The target is an Xcc1710-like domain-containing protein from a Gammaproteobacteria bacterium.

Target sequence: MKETYNSLIESVGSGKIQYQGKWYEESLIIGIDKIIYPWKHPGVADLEVSDFESAFEGNTEVILLGTGRKQVFPDTHLVTKILKRGVGIEVMDSKSACRTFNLLVSEYRRPLAMLMLE

Starting minibinder: MTKEEILEGFQQIHRDSPGNLEAVFPFFSEETLERIIDYLERALAAGDADPAQRRRLERYLREARRQLRKARRQ

Predicted complex (target, then binder):
Amino acid sequence: MKETYNSLIESVGSGKIQYQGKWYEESLIIGIDKIIYPWKHPGVADLEVSDFESAFEGNTEVILLGTGRKQVFPDTHLVTKILKRGVGIEVMDSKSACRTFNLLVSEYRRPLAMLMLE
Amino acid sequence: MTKEEILEGFQQIHRDSPGNLEAVFPFFSEETLERIIDYLERALAAGDADPAQRRRLERYLREARRQLRKARRQ
């Protein structure tokens, strides 16, 4: 059912998050109407545009790339390519990405949280 | 989320991860931007921030004001 599209990330802990009553302990992607779990990804330095296809397949307004415990910036060429696809991208630690996701959902926006938890 | 809860969320993110938070301001409503501006003005007036935090708060304030002006223009 699609009645939970305004769901918020409920808890953010050491290496896990709670969303829609379920705990997730591996990297995942949370959007307004999608969850991709587990999310298999390379390290931040090796991310490619193809790793972001879930953002391009919908109406995502901004990608919130949560890079784990600390903020780790990806290659600037990657960021440029994503911006050229018409989708915003912001990089932060994963805890902040979860909280920013909740703020944007509460503002009725369409964020995609791509969360590295391990 | 109520207006108060939105402001508390912003304050918490600012304290925990000081990065590029202003980049999401274009997605905030006029009302949310007004509350954020009020918070930023009070935080700067208190004078307790170290230099790096002060520069970040000033950057946030500039961007929030810019976005509010855009929102008011329709």

All structures and binding outcomes here were predicted by computation, and none was measured.

The first variant paired G9Q with Q12E in the binder's first helix and ranked better than the starting design, which could not be placed reliably on the target. Q9 rested against target L103, and E12 formed a salt bridge with target R99. Charge pairing may have contributed, as may replacing a flexible glycine within a helix, but neither mutation was tested alone. The pair became the incumbent.

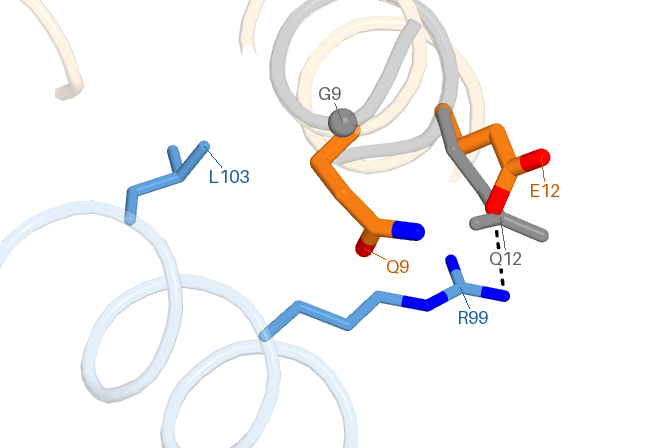
G9Q and Q12E near target R99 and L103, with old side chains in gray, new ones in orange and target residues in blue. The close-ups each come from a single predicted structure, whose polar contacts are dashed; the text follows the consensus of the predictions, so the two can differ.

S17F, in the loop after helix 1, ranked far better. The serine had made a hydrogen bond to target D93, whereas the phenylalanine lay against target Q71, M92 and S96. Covering that patch, with its nonpolar methionine, was probably worth more than a hydrogen bond that water could also supply. F17 was kept.

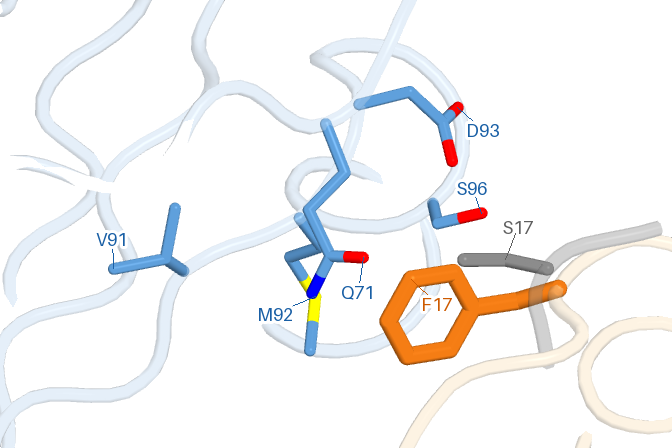
S17F with target Q71, V91, M92, D93 and S96.

Combining L21N in helix 2 with F28A in the following loop was expected to give a weaker binder. Position 21 merely traded a glancing contact with target T100 for one with S96. Binder F28, however, had covered target L103, L104 and E107, while alanine only grazed E107, and the pose shifted. Losing the ring is the likelier cause, though the mutations were not separated.

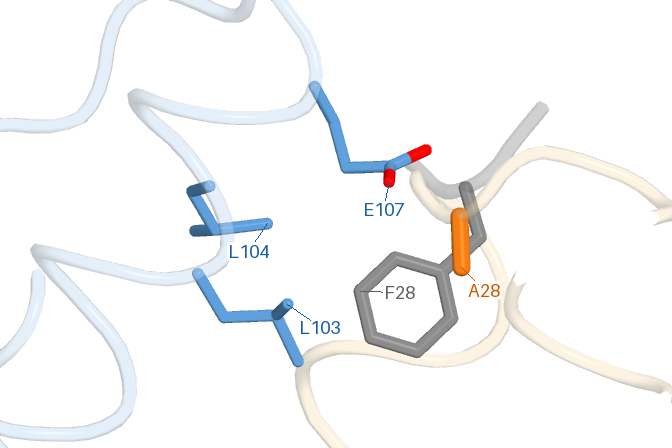
F28A beside target L103, L104 and E107.

L21F alone ranked worse than the incumbent. The ring sat against target T100, which the leucine had hardly reached, and binder V24 gained contact with target L104, but binder Q9 lost target R99. Extra packing in one place may have cost a better fit elsewhere.

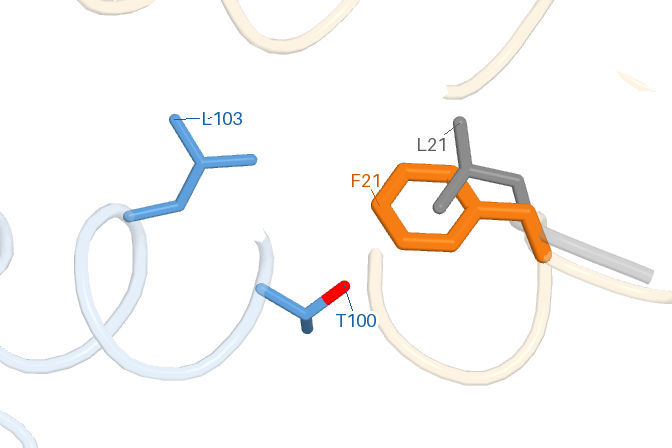
L21F with target T100 and L103.

In helix 1, D16F was expected to hurt. The aspartate's salt bridge with target R99 gave way to a ring lying against target K95. Both target residues are positively charged, so an acid plausibly suited this spot better than an aromatic group.

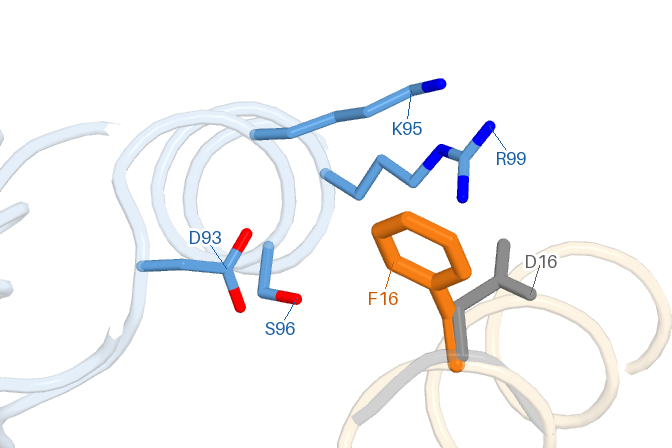
D16F among target D93, K95, S96 and R99.

The S29K variant, altered in the loop before helix 3, ranked worse. Serine had hydrogen-bonded to target E107 through both backbone and side chain. Lysine kept the backbone bond and leaned on target E107 and Y108, but formed no salt bridge. The short hydroxyl's geometry apparently mattered more than an opposite charge.

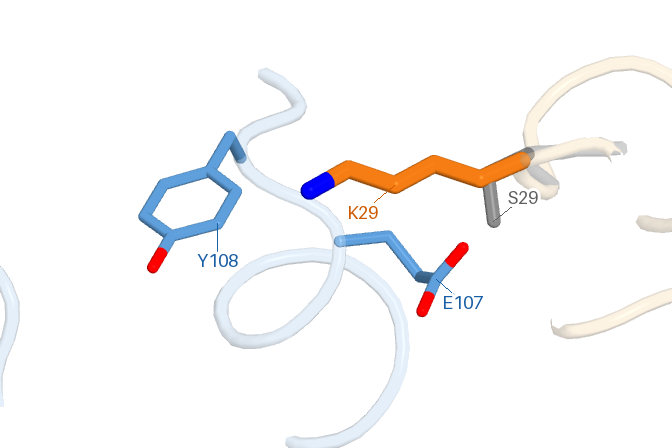
S29K next to target E107 and Y108.

With F27L in helix 2, a weaker binder was predicted. Leucine retained the ring's contacts with target E61, V62 and R109, and added contact with L104 and a backbone hydrogen bond to R109. Those local changes don't explain the result. Helix 1 contacts also rearranged, with binder Q9 losing target R99 and L103, so the cost may have arisen there.

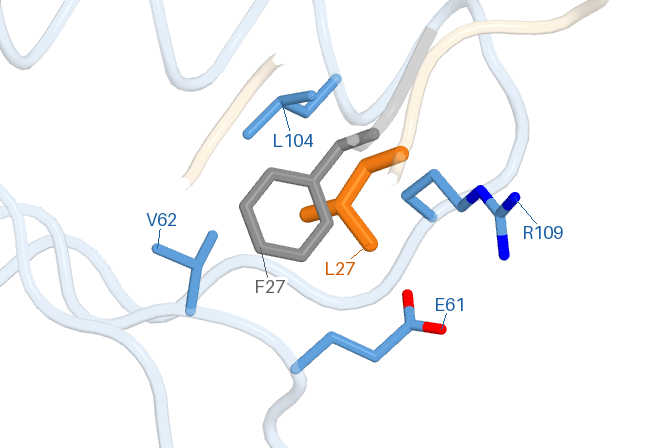
F27L with target E61, V62, L104 and R109.

F10I, in helix 1, ranked far worse. Both side chains only brushed target L103, and the loss of binder Q9's contact with target R99 seems too small to explain such a drop. The phenylalanine may have supported the binder's own fold in a way that the smaller, branched isoleucine could not.

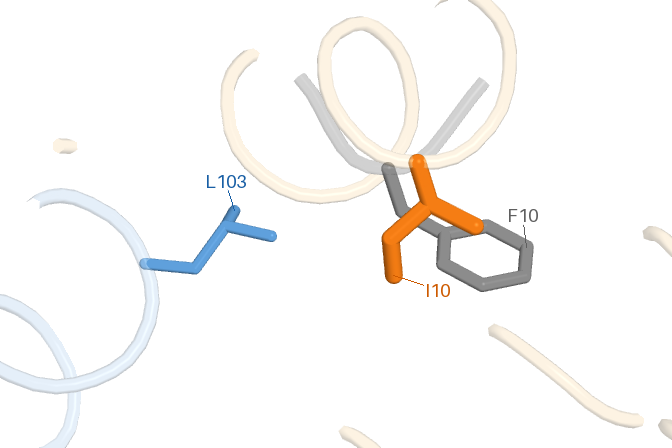
F10I beside target L103.

One helical turn along, I13T was expected to help. Isoleucine had contacted target R99 and L103, while threonine contacted S96 and R99. The binder also settled differently: its K3 reached target S106 and its I6 reached target Y5 and L8, as its M1 left target N102, L103 and S106. A smaller, more polar residue may have suited the target serine and allowed this repositioning. This variant became the incumbent.

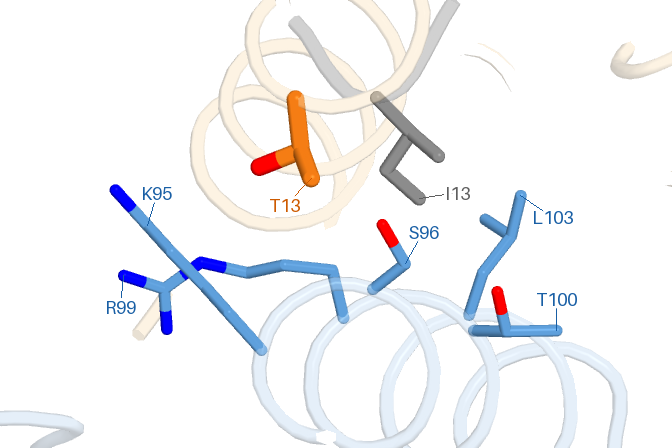
I13T with target K95, S96, R99, T100 and L103.

K3R in helix 1, together with L21F, ranked far worse. Arginine preserved the lysine's salt bridge to target E107 and added hydrogen bonds to target S106. Position 21 went from skimming target E90 and T100 to resting on M92. Meanwhile, binder I6 lost target S106, and binder A23 lost its backbone hydrogen bond to target E90. Either larger residue could have disturbed its neighbors.

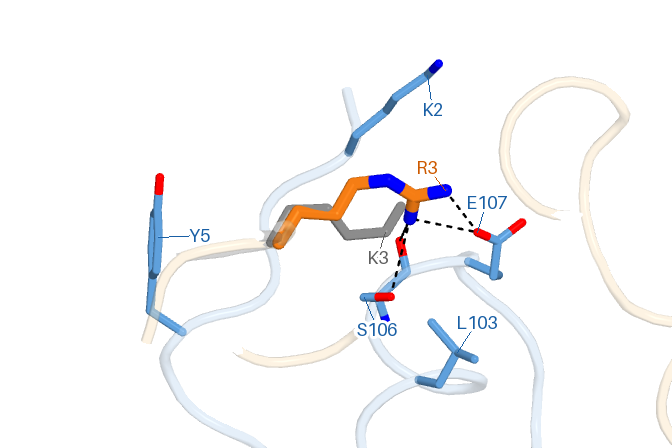
K3R with target K2, Y5, L103, S106 and E107.

F10M was expected to be a much weaker binder. In the incumbent's shifted pose, binder F10 lay against target T100 and L103, and methionine held only L103. Hydrogen bonds from binder Q9 to target R99 and from binder A23 to target E90 also disappeared. As with isoleucine, hydrophobicity alone seemed a poor substitute for a flat, rigid ring.

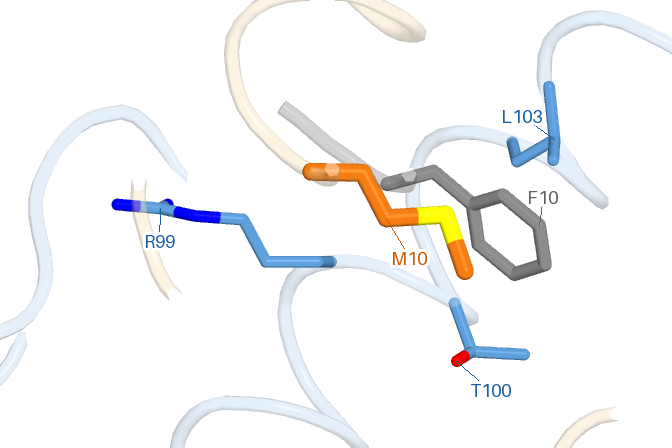
F10M near target R99, T100 and L103.

P26Q, in helix 2, left the ranking about the same. Proline and glutamine each made only marginal contact with target R109, which probably explains the indifference. Binder V24 picked up target L104, but the incumbent stayed.

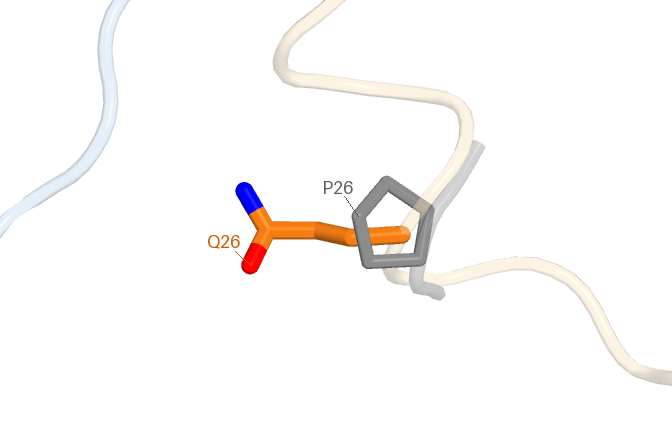
P26Q, with no target residue close enough to draw.

K3M was expected to hurt badly. Lysine had lain along target S106 and formed a salt bridge with E107, while methionine scarcely reached those residues or L103. Binder I6 also lost target Y5, and binder T32 lost target L103. Because methionine is similar in size but neutral, the charge was probably what held this end of helix 1 in place.

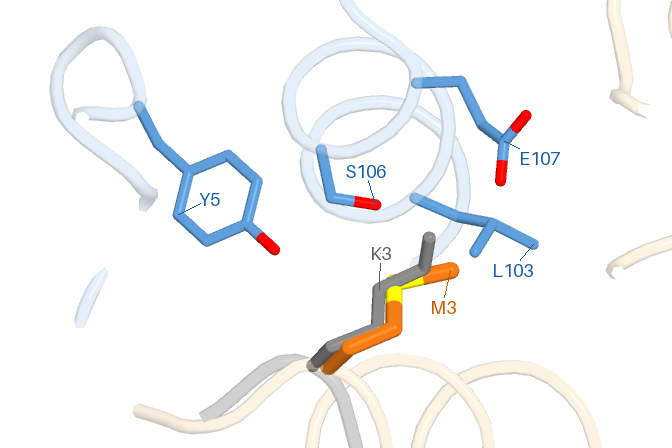
K3M with target Y5, L103, S106 and E107.

The S29F mutation ranked worse. Like lysine before it, phenylalanine kept the backbone bond to target E107 and contacted E107 and Y108, but gave up the side-chain hydrogen bond. Binder I6 lost target S106 as well. Two such different replacements sharing one loss suggested that the serine hydroxyl was the valuable feature.

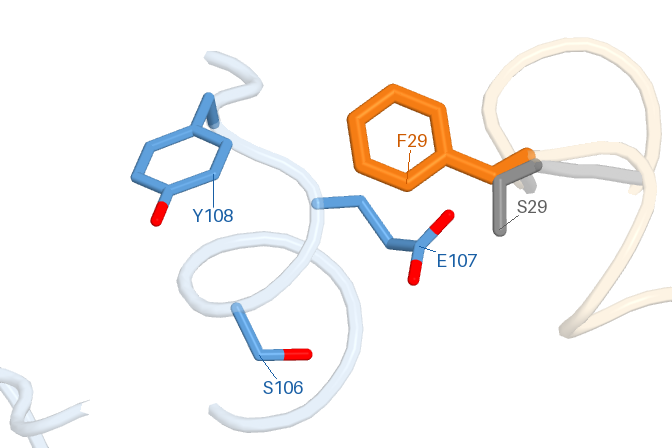
S29F beside target S106, E107 and Y108.

F10K ranked far worse. Where phenylalanine had covered target T100 and L103, the lysine variant had no dependable docked position at all, so its contacts could not be read. A charge was presumably unwelcome at a site where even nonpolar substitutes had fared poorly.

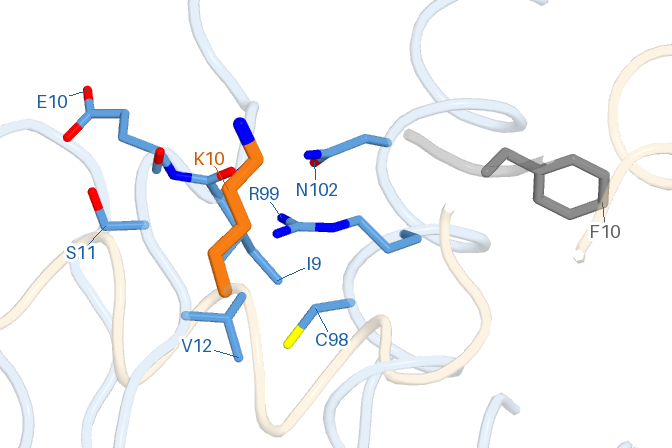
The F10K variant laid onto the earlier design's pose, with target residues including C98, R99 and N102.

Shortening an acid in helix 2, E22D, was expected to give a stronger binder. Glutamate had just grazed target E90, and aspartate made no persistent target contact. Pulling one negative charge away from another may have eased repulsion. The contacts otherwise don't explain the gain, since binder Q9 and A23 lost their hydrogen bonds to the target and binder T13 lost target R99. D22 was carried forward.

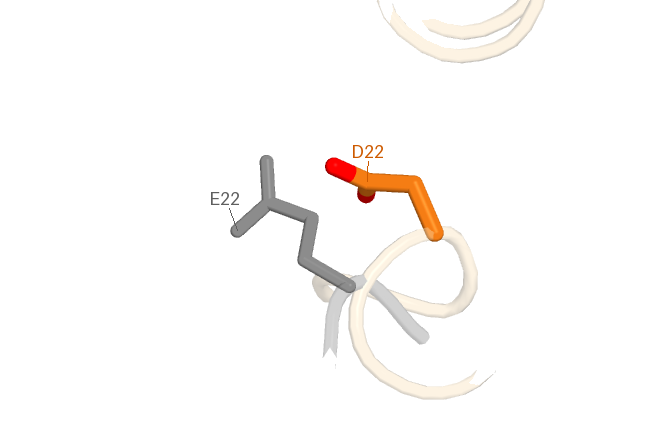
E22D, with no target residue near enough to show.

V24I, also in helix 2, ranked worse. Both residues sat against target E90 and T100. Binder T13 regained target R99 and binder H14 hydrogen-bonded to target T100, but binder F17 lost target Q71. The extra carbon may have crowded a site that valine already filled.

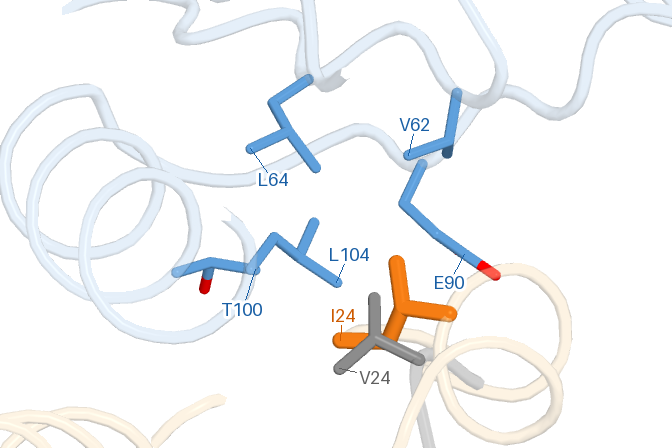
V24I among target V62, L64, E90, T100 and L104.

L21F, tried on this incumbent, was expected to hurt. Leucine's faint contact with target T100 was replaced by a ring on target M92, and binder F17 lost target Q71. Since F17 also used M92, the rings may have competed here. More generally, every variant with F21 had lost a contact elsewhere, suggesting that its bulk was hard to accommodate.

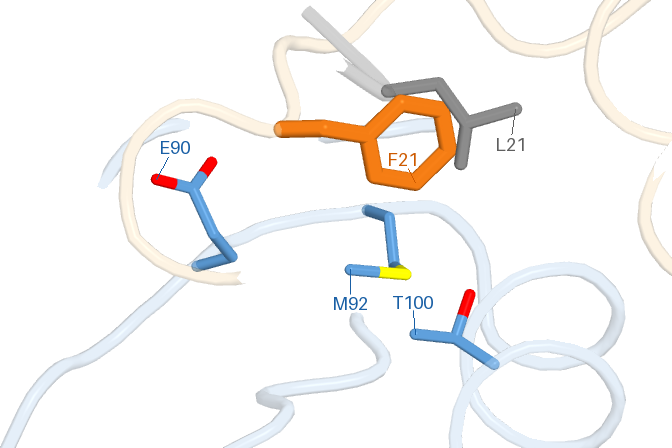
L21F with target E90, M92 and T100.

The best design overall was the E22D variant, which also carried G9Q, Q12E, I13T and S17F. It ranked far better than the start and had a confidently predicted interface.

Final sequence: MTKEEILEQFQETHRDFPGNLDAVFPFFSEETLERIIDYLERALAAGDADPAQRRRLERYLREARRQLRKARRQ

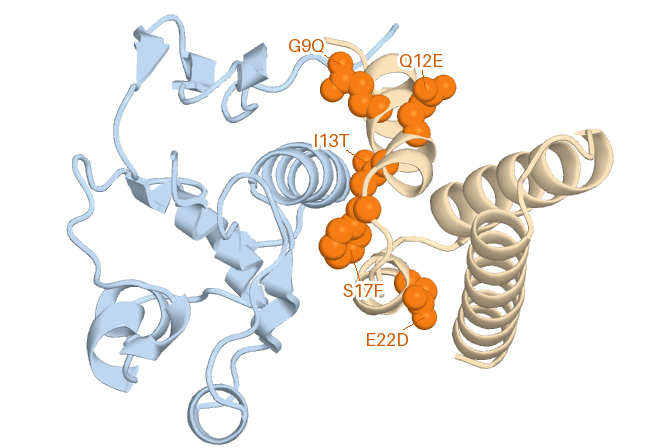
The whole final complex, with the target in pale blue, the binder in pale orange and side chains that differ from the start as orange spheres.

The predictions favored a binder that covered the target helix from S96 to E107, and its flanks, with well-fitted nonpolar side chains. Phenylalanines carried much of this: binder F10 on target T100 and L103, F17 on target Q71, M92 and S96, F27 on target V62, L104 and R109, and F28 on target L103 and L104. Every replacement tried for F10 was very costly. Binder I6 extended the packing to target Y5 and L8.

Target E107 was the polar anchor, best served by a lysine at binder position 3 and a serine at 29, with binder T32 adding a hydrogen bond. Elsewhere on the binder, the predictions preferred compact residues: threonine at 13, aspartate at 16 and 22, and valine at 24. Q9 and E12 were favored as a pair, although E12's salt bridge was absent from the final model. They disfavored extra bulk at 21, 24 or 29, removing the charge at 3 or 16, and replacing the interface phenylalanines, even when the substitute made new contacts.